Client: The site on the N-terminal part of YpqP, a Bacillus capsular polysaccharide biosynthesis enzyme, mixes greasy leucines and phenylalanines with lysines, arginines and acidic residues. How does an antibody Fv cover the hydrocarbon while accommodating the charges?

The target is: MPKQQAVELKPFFHDKTVLVTGGTGSIGSQIVKRLLLLTPKEVIVFSKDDSKQYVMKQKYADEKRLSFVLGDVRDYRRVNQVMKGVDIVFHAAALKQVPTCEDHPFEAIQTNLIGGQNVAEAALLQEVTHVINISTDKTVFLDMNDKTNKKKGLF

The starting VH and VL are: VH: QVQLVQSGAEVRKPGASVTVSCKTSGYTFTDYLIVWVRQAPGQGLEWMGVINPLTGYTYFAQKFKGRVTLTRDTSTSTVFMELSSLRSDDTAIYYCARDGGTALQSLFGLRFGFWGQGTLVTVSS VL: DIVMTQSPLSLPVTPGEAASISCRSSQSLLFINPLNLVDWYLQKPGQSPQLLIYLASNRATGVPHRFSGSGSGTEFTLKISRVEAEDVGVYYCMQSYDDYTFGQGTKVEIK

In silico complex, binder last:
């Protein structure tokens, strides 16, 4: 068994501020639902679709730990602002390759590349401790404090 | 060793309420979620809801919203499931089970690894 | 709701022979790639369910190596390479992609 940090045996999300980019999407919304079953201090949904945020806000109207920020991961200034005080980032705003690339190929490439770069740069600047990058290919777990930063799936 | 021990069998009339307890031991009670699953006679398994014992936060299957209540007592490491407005089709064995912990991998990974022994609730007129 | 459909619902077997149980979901259960959010449980007669396989293919602690799980997306299979008398019971698949849904169960019996 490879040596992993013992994060799976500790209350990883307890009292943490967690940001979910693309938090109104299919996968992002399920991550949010699962996080709210735990003990985070705050869960922040960052996404660009105000209609989906409205629907989700009504669904979770009584949830005081959940907040919503409109923005696009391609906008570095906005990403940097929302990451202030964030401990953990789930980056789920990347577009799926097959259906979205066929309809809007240039926009999909910009979101996947520029968005990922902005999230990584803002996470370093704002001293985010962990980034979980959701991709079309593989989930990558990054401990921002571990200089070895092994790219590995969750399991 | 992890154990979930449930209260004994119950008989109720339609319209009444029932409470089933699930006492845990062998681990830190507040570090893991507890789910409730029922099984009607000759039928399969049906998830009812989940509680976070640290905060008391609950989430229920749509079918049971409004009739099921989950609570806990951290001093005795015990979860309580109350089902109200009982009907004859609520006759079932009710199980508690420990869901994943608060670790990152538990969010998406190992599920119901530890179950209570089950509690038969019979609803008859 | 995500529907889990098992086949067969009844499976008589001779001890020492292989058994195979399938489970189909009404939508893809590939969540955060490569994770398929499917578990397999065994309920022996008169007992509580016990976890056999999680995330489609991982054996839970203490589960004999004769049990294996496979599949991705909407199609999943549990295999028992050499059935033993103690393997009698009802096998359930369960999805955990959105809430929790069990299949109908497959009753495995010695014939």
């Amino acid at each position: 068994m490879p040596k992993q940090q013992a994060v799976e045996l500790k209350p990883f999300f307890h009292d943490k501020t967690v940001l979910v980019t693309g938090g109104t999407g299919s996968i992002g919304s399920q991550i949010v639902k699962r996080l709210l079953l735990l003990t985070p201090k705050e869960v922040i949904v960052f996404s660009k679709d105000d209609s989906k945020q409205y629907v989700m806000k009504q669904k979770y109207a009584d949830e005081k730990r959940l907040s919503f920020v409109l923005g696009d991961v391609r906008d570095y200034r906005r990403v940097n602002q929302v990451m202030k005080g964030v401990d953990i980032v789930f980056h789920a705003a990347a577009l799926k390759q097959v259906p979205t690339c066929e309809d809007h190929p240039f926009e999909a490439i910009q979101t996947n590349l520029i968005g990922g770069q902005n999230v990584a740069e803002a996470a370093l600047l704002q001293e985010v401790t962990h980034v979980i990058n959701i991709s079309t290919d593989k989930t990558v777990f990054l401990d921002m404090n571990d200089k070895t930063n092994k790219k590995k799936g969750l399991f | 060793q992890v154990q979930l021990v449930q209260s004994g069998a119950e008989v109720r009339k339609p319209g009444a309420s029932v409470t089933v307890s699930c006492k845990t031991s062998g681990y830190t009670f507040t570090d893991y979620l507890i789910v409730w699953v029922r099984q009607a006679p000759g039928q399969g398994l049906e998830w009812m809801g989940v509680i976070n014992p640290l905060t008391g936060y609950t989430y229920f299957a749509q079918k049971f919203k409004g009739r099921v209540t989950l609570t806990r007592d951290t001093s005795t490491s015990t979860v309580f499931m109350e089902l109200s407005s009982l009907r004859s089709d609520d006759t079932a064995i009710y199980y508690c089970a420990r869901d994943g912990g608060t670790a990152l991998q538990s969010l998406f990974g190992l599920r119901f690894g530890f179950w209570g022994q089950g509690t038969l609730v019979t609803v008859s007129s | 709701d995500i529907v889990m459909t098992q086949s067969p619902l009844s499976l008589p077997v001779t001890p020492g022979e292989a058994a195979s149980i399938s489970c189909r979901s009404s939508q893809s259960l590939l969540f955060i790639n490569p994770l398929n959010l499917v578990d397999w449980y065994l309920q022996k007669p008169g007992q509580s369910p016990q976890l056999l396989i999680y995330l489609a293919s991982n054996r839970a602690t203490g589960v004999p190596h004769r049990f294996s799980g496979s599949g991705s997306g909407t199609e999943f299979t549990l295999k028992i390479s050499r059935v033993e008398a103690e393997d009698v019971g009802v096998y359930y698949c369960m999805q955990s992609y959105d809430d929790y849904t069990f299949g109908q169960g497959t009753k495995v019996e010695i014939k």

Consultant: All the structures and binding effects I describe are computed, not measured. Numbering runs sequentially along each chain, with no antibody scheme. Binder residues carry VH or VL; all others are the target's. Each candidate is built on the best design so far, the incumbent, and compared with it.

Client: VL Asp99, in CDR-L3, forms a salt bridge with Lys33. How is binding affected by VL Asp99 to Glu?

Consultant: It isn't, really, in the prediction. Glutamate keeps the charge but only grazes Lys33, while VH Asp31 picks up Lys10. That particular bridge seems dispensable. The starting design stays.

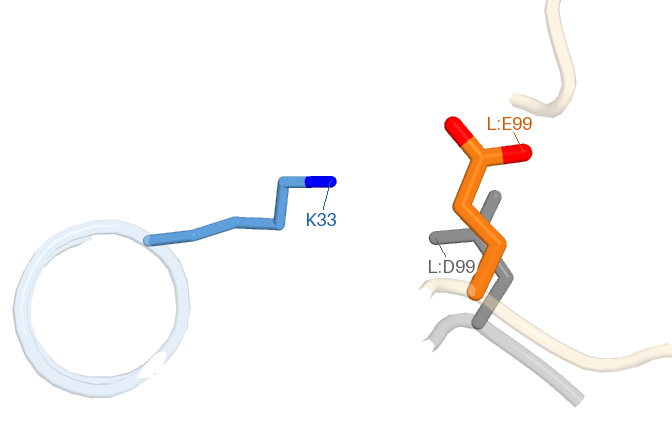
VL Asp99 to Glu beside Lys33, with the old side chain gray, the new one orange and target residues blue. Each close-up shows one of several predicted models, with close polar atoms joined by dashes; only those that persist from model to model count as bonds in the text.

Client: VH Leu104, in CDR-H3, rests against Phe12, Phe13, Phe141 and Leu154; VH Gly109 has no lasting contact; VL Phe31, in CDR-L1, meets Ile27, Gln30 and Arg34. Do VH Leu104 to Met, VH Gly109 to Ala and VL Phe31 to Thr together make the binder stickier?

Consultant: No, it is predicted to be far less sticky, with no reliable placement on the target. Disturbing two hydrophobic contacts could be responsible, as could stiffening the loop, but I cannot separate the swaps. None is kept.

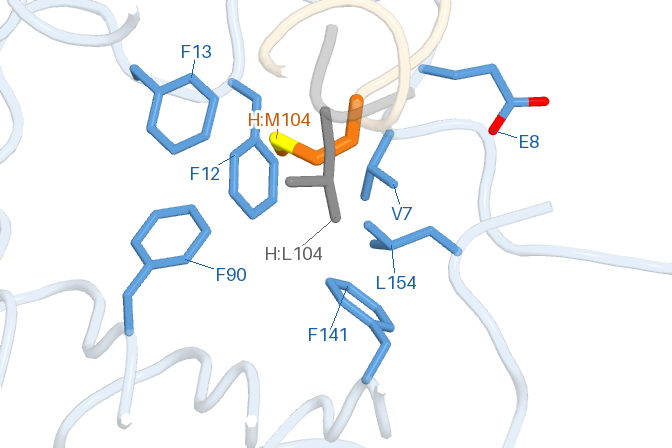
VH Leu104 to Met, overlaid on the earlier pose, near Phe12, Phe13, Phe141 and Leu154.

Client: VH Thr55, in CDR-H2, touches Thr39. Would VH Thr55 to Ser make the binder better?

Consultant: Probably, yes. Serine still touches Thr39, and neighboring VH Leu54 gains His14, although VH Leu104 loses Leu154. Removing the branch next to the backbone may let the loop settle differently. This becomes the incumbent.

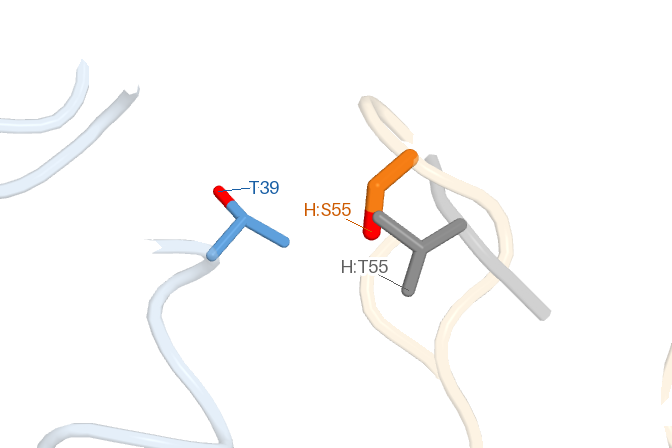
VH Thr55 to Ser beside Thr39.

Client: In this incumbent VH Gln105 holds no consistent contact, VL Phe31 meets Ile27, Gln30 and Arg34, and the VL Tyr97 backbone hydrogen-bonds to Arg34. Is a candidate with VH Gln105 to Glu, VL Phe31 to Val and VL Tyr97 to Lys predicted to be the better binder?

Consultant: Yes, predicted better, in a shifted pose. VH Glu105 brushes Leu9 and Leu154. VL Val31 keeps Ile27 and Gln30 and hydrogen-bonds to Ser26 through its backbone, while the VL Lys97 backbone bonds to Gln30 and Lys33. VH Asp99 gains a salt bridge with Arg34 and VH Tyr57 a hydrogen bond to Arg65, though VH Leu107 loses Phe13. Closer polar pairing along the target helix may explain the gain, but no single swap earns the credit. All three carry forward.

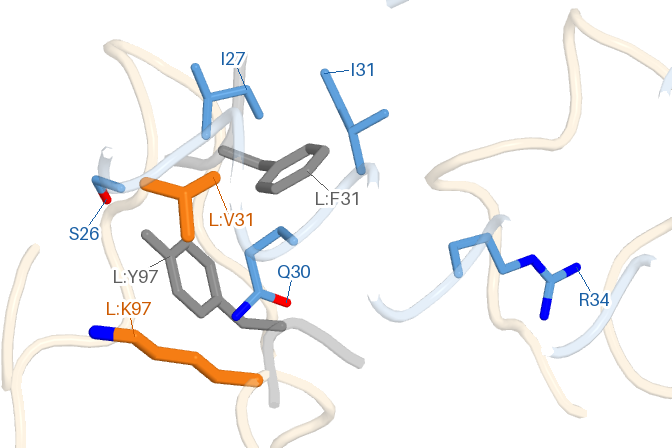
VL Phe31 to Val and VL Tyr97 to Lys near Ser26, Ile27, Gln30, Ile31 and Arg34.

Client: VL Asn33, in CDR-L1, now just skims Thr136. Is VL Asn33 to Ser likely to hurt the interaction?

Consultant: No, it probably stays the same. Serine skims Thr136 and Asp137, so one small polar group seems to serve as well as another, despite a couple of contacts lost in CDR-H3. The incumbent holds.

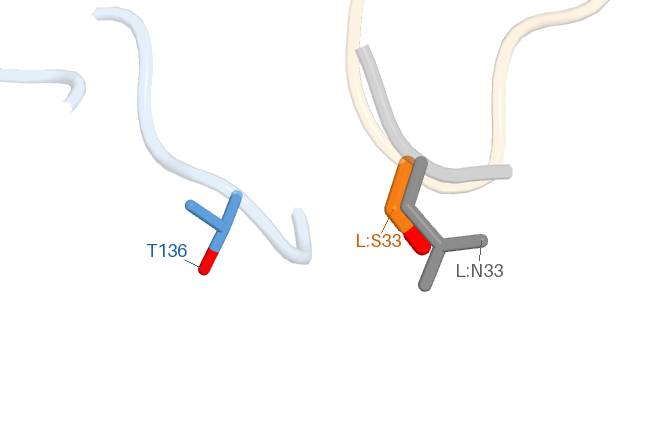
VL Asn33 to Ser beside Thr136.

Client: VH Tyr32, in CDR-H1, makes no persistent contact with the target. How is binding affected by VH Tyr32 to Leu?

Consultant: Negatively, according to the prediction. Leucine makes none either, but the pose moves: VH Gly100 loses its backbone bond to Arg34, VH Leu104 loses Leu154 and VH Leu107 loses Ile31. The ring may brace CDR-H3 from within the antibody, so tyrosine stays.

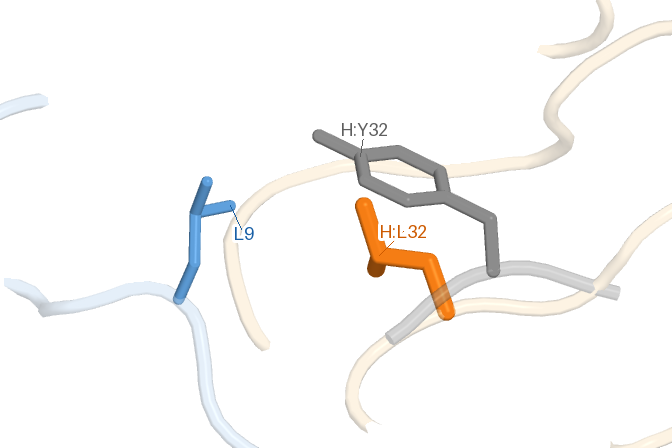
VH Tyr32 to Leu near Leu9.

Client: VH Glu105 only brushes Leu9 and Leu154. Does VH Glu105 to Ile make the binder stickier?

Consultant: No, far less sticky in the model. Isoleucine merely grazes Leu154, while VH Asp99 and VH Gly100 lose their bonds to Arg34 and VH Leu107 loses Ile31. Its own contacts do not explain such a drop; perhaps a branched, nonpolar residue upsets the loop's shape or its attraction to nearby lysines. Glutamate stays.

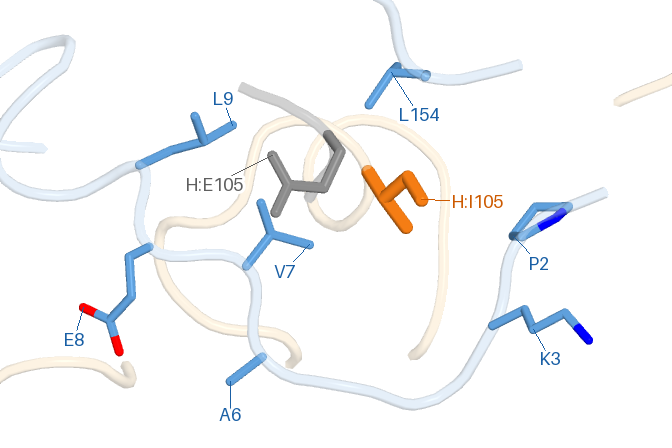
VH Glu105 to Ile near Glu8, Leu9 and Leu154.

Client: VH Leu110, further along CDR-H3, has no regular partner on the target. Would VH Leu110 to Met make the binder better?

Consultant: Probably not; it looks unchanged. Methionine finds no partner either, and is presumably similar enough to fill the same space. The incumbent remains.

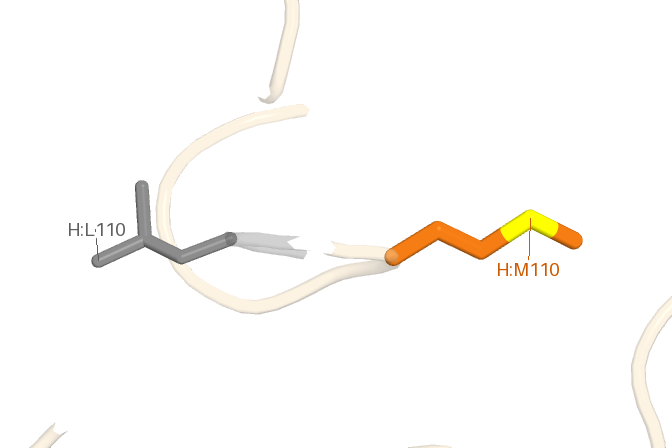
VH Leu110 to Met, with the old binder overlaid on the new pose and no target residue close enough to draw.

Client: VH Ser106, also in CDR-H3, lightly contacts Arg34. Is the VH Ser106 to Glu candidate predicted to be the better binder?

Consultant: Yes, predicted better. Glutamate forms a salt bridge with Lys10. VH Thr102 gains Pro11 and a backbone-to-backbone hydrogen bond with Phe12, and VH Leu54 takes over Thr39 from VH Ser55 and VH Tyr57, which also loses Arg65. The longer, acidic side chain plausibly fastens CDR-H3 to this target loop. This is the new incumbent.

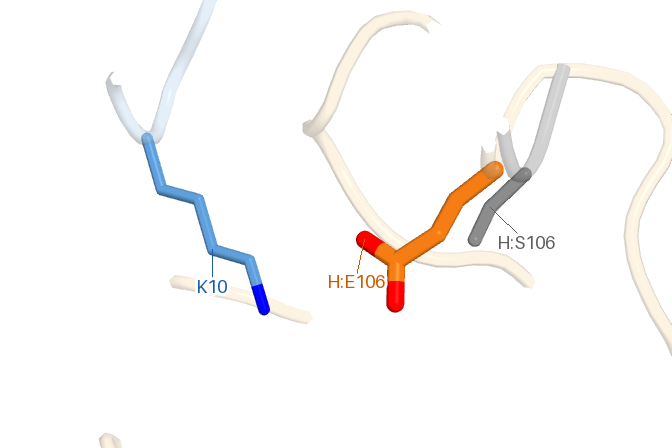
VH Ser106 to Glu beside Lys10.

Client: VH Asn52, in CDR-H2, hydrogen-bonds to the backbone of Leu37. Is VH Asn52 to Met likely to hurt the interaction?

Consultant: No, it probably stays the same. Methionine gives up that bond but lies against Leu38, and VH Tyr57 regains Thr39 and Arg65. These gains seem to offset the losses, and the incumbent stands.

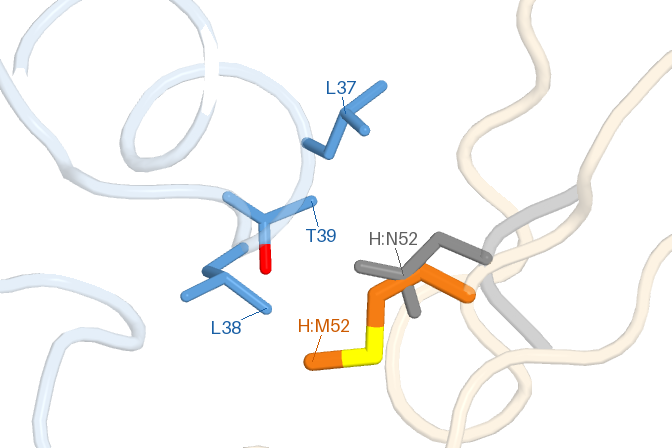
VH Asn52 to Met near Leu37, Leu38 and Thr39.

Client: VH Glu105 now bridges to Lys152 while lying against like-charged Glu8. VH Leu107 contacts Arg34 and Phe90, and VH Arg111 sits near like-charged Arg34. How is binding affected by VH Glu105 to Lys, VH Leu107 to Glu and VH Arg111 to Glu together?

Consultant: Very negatively, in the prediction, which finds no dependable docking arrangement. The reversals might relieve two repulsions, but they also remove the Lys152 partner and put a charge where leucine meets an aromatic ring. I cannot apportion the blame, and all three are dropped.

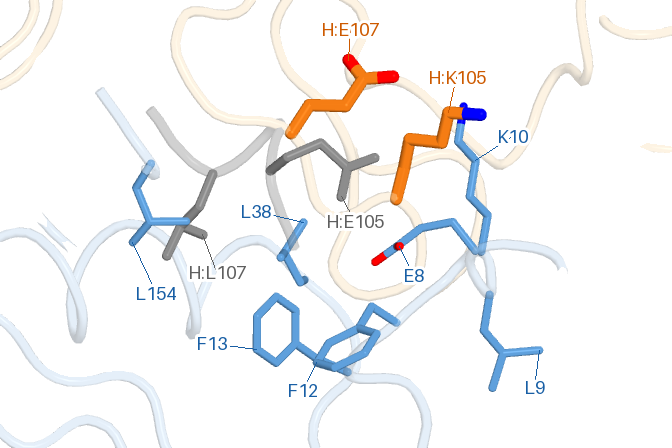
VH Leu107 to Glu and VH Glu105 to Lys, overlaid on the earlier pose, near Glu8, Lys10, Phe12, Phe13 and Leu154.

Client: VH Leu104 now nestles among Phe12, Phe13, Phe90, Ile132, Phe141 and Leu154. Does VH Leu104 to Phe make the binder stickier?

Consultant: No, it is predicted to be less sticky. Phenylalanine keeps those neighbors and adds Lys152, but VH Thr102 loses its backbone bond with Phe12, VH Asp31 loses Lys10 and VH Leu33 loses Leu38. The larger ring may prop the loop out of position. Leucine stays.

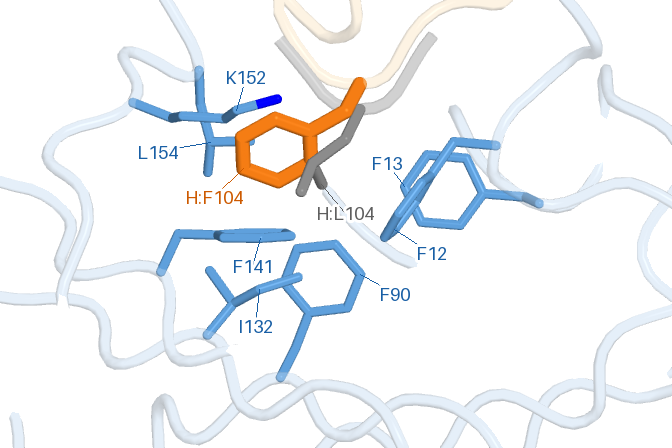
VH Leu104 to Phe among Phe12, Phe13, Phe90, Ile132, Phe141, Lys152 and Leu154.

Client: VH Tyr57, in CDR-H2, leans on Leu37. Would VH Tyr57 to Phe make the binder better?

Consultant: Probably not; it looks unchanged. Phenylalanine leans on Leu37 too, suggesting that the hydroxyl adds little in this pose. The incumbent keeps its place.

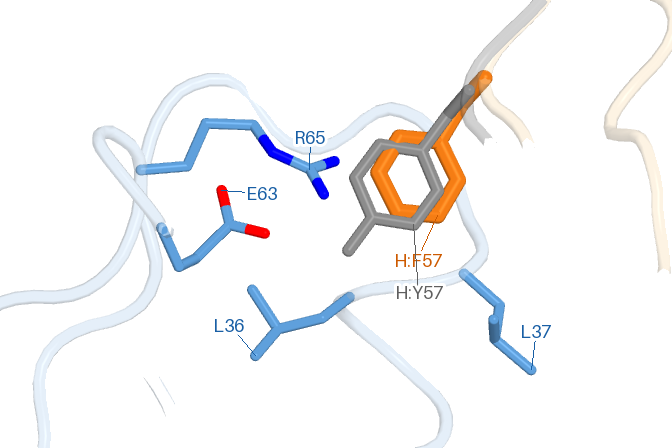
VH Tyr57 to Phe near Leu36, Leu37, Glu63 and Arg65.

Client: VH Asn52 and VH Tyr57 both engage Leu37, while VL Val31 bonds to Ser26 and touches Gln30. Is a candidate with VH Asn52 to Tyr, VH Tyr57 to Glu and VL Val31 to Phe predicted to be the better binder?

Consultant: No, predicted far worse. VH Tyr52 meets Leu38, VH Glu57 touches Thr39 and bridges to Arg65, and VL Phe31 meets Ile27, Gln30 and Ile31. However, both Leu37 contacts and the Ser26 bond go, and VH Leu107 loses Arg34. The new contacts apparently cannot compensate, though no swap can be singled out. None carries forward.

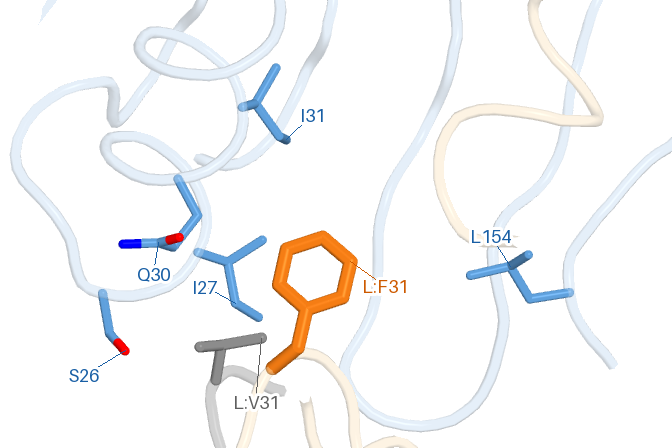
VL Val31 to Phe near Ser26, Ile27, Gln30, Ile31 and Leu154.

Client: VH Leu54, in CDR-H2, covers Pro11, His14 and Thr39. Is VH Leu54 to Pro likely to hurt the interaction?

Consultant: Yes, it likely hurts it badly. Proline holds none of those contacts, VH Thr102 loses Pro11 and its Phe12 bond, and VH Asp31 loses Lys10. Proline probably lacks the reach and may also distort the turn. Leucine remains.

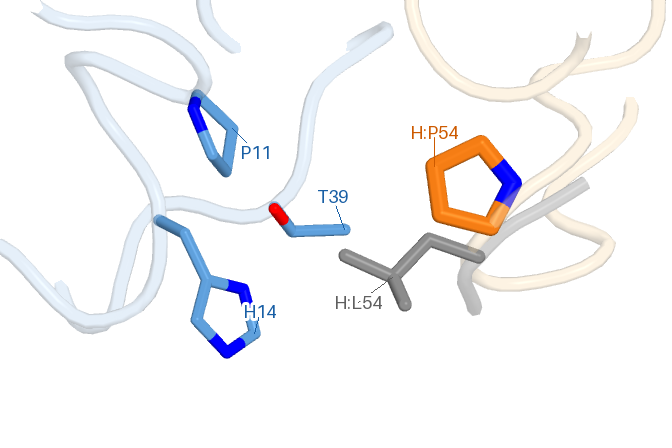
VH Leu54 to Pro near Pro11, His14 and Thr39.

Client: VH Tyr57 leans on Leu37, VH Thr102 holds Pro11 and Phe12, and VH Phe108 spans Ile27, Gln30, Ile31, Arg34, Leu154 and Phe155. How is binding affected by VH Tyr57 to Pro, VH Thr102 to Ser and VH Phe108 to Ser together?

Consultant: Very negatively, by prediction; no trustworthy complex emerges. Losing two rings removes much nonpolar surface, and proline constrains the backbone, but the individual effects are unknown. The incumbent stays.

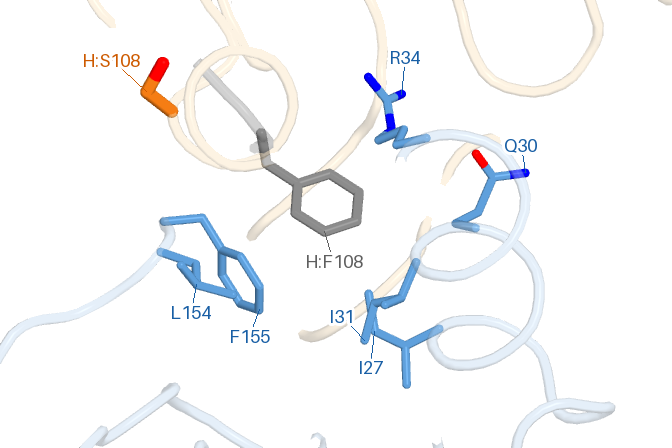
VH Phe108 to Ser, overlaid on the earlier pose, near Ile27, Gln30, Ile31, Arg34, Leu154 and Phe155.

Client: VH Ser55 now only grazes Thr39. Does VH Ser55 to Leu make the binder stickier?

Consultant: No, about equally sticky in the model. Leucine reaches His14 and Thr39, but VH Tyr57 trades Leu37 for Thr39 and Arg65, VH Leu33 loses Leu38 and VH Phe108 loses Leu154. Since leucine matches serine, size seems an unlikely reason for threonine's poorer showing. Serine stays.

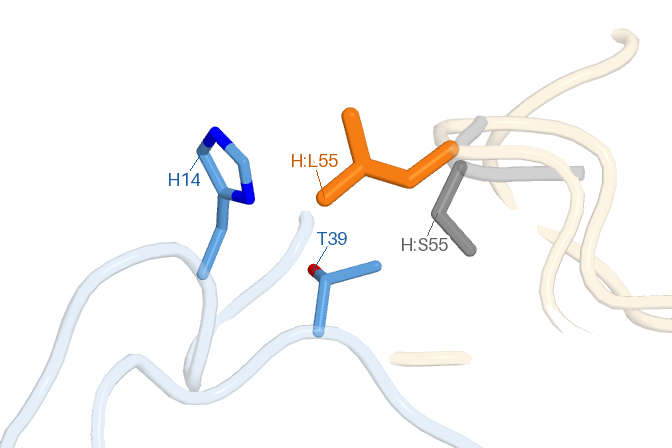
VH Ser55 to Leu beside His14 and Thr39.

Client: Which design comes out best overall?

Consultant: The one carrying VH Thr55 to Ser, VH Gln105 to Glu, VH Ser106 to Glu, VL Phe31 to Val and VL Tyr97 to Lys. It is predicted to bind far better than the start, with a confidently modelled interface.

Its sequences are: VH: QVQLVQSGAEVRKPGASVTVSCKTSGYTFTDYLIVWVRQAPGQGLEWMGVINPLSGYTYFAQKFKGRVTLTRDTSTSTVFMELSSLRSDDTAIYYCARDGGTALEELFGLRFGFWGQGTLVTVSS VL: DIVMTQSPLSLPVTPGEAASISCRSSQSLLVINPLNLVDWYLQKPGQSPQLLIYLASNRATGVPHRFSGSGSGTEFTLKISRVEAEDVGVYYCMQSKDDYTFGQGTKVEIK

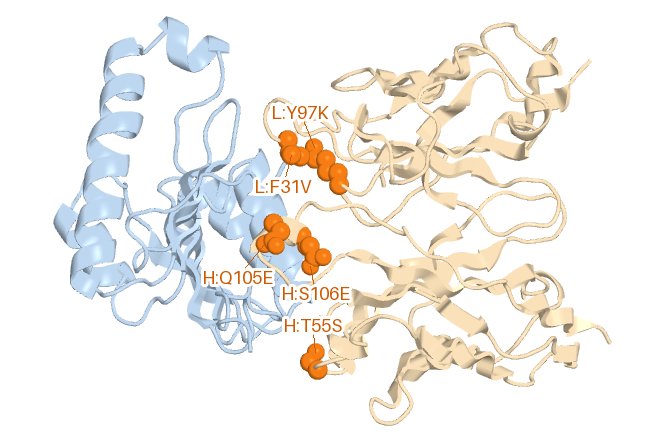
The whole final complex, with the target pale blue, the binder pale orange and side chains that differ from the start as orange spheres.

Client: What does this target want from a binder?

Consultant: The predictions favor a hydrophobic CDR-H3 with acidic residues alongside. VH Leu104 suits the pocket around Phe12, Phe13 and Phe141 better than phenylalanine does. VH Leu107 meets Phe90 and VH Phe108 spans Ile27 to Phe155, though both are changed only in combinations. VH Glu105 and VH Glu106 pair with Lys152 and Lys10, and VH Thr102 bonds to the Phe12 backbone.

Around that center, they favor leucine at VH 54 to cover Pro11, His14 and Thr39, and tyrosine at VH 32, apparently as support. VL Val31, VL Ser96 and VL Lys97 hold the target helix from Ser26 to Arg34 through backbone hydrogen bonds. There is latitude for methionine at VH 52 or VH 110, serine or leucine at VH 55, tyrosine or phenylalanine at VH 57, serine at VL 33 and either acid at VL 99.

They disfavor proline at VH 54, isoleucine at VH 105, leucine at VH 32, a bulky ring at VH 104, and combinations that strip hydrophobic side chains from CDR-H3. A new contact tends to pay off in these models only when the main CDR-H3 contacts survive.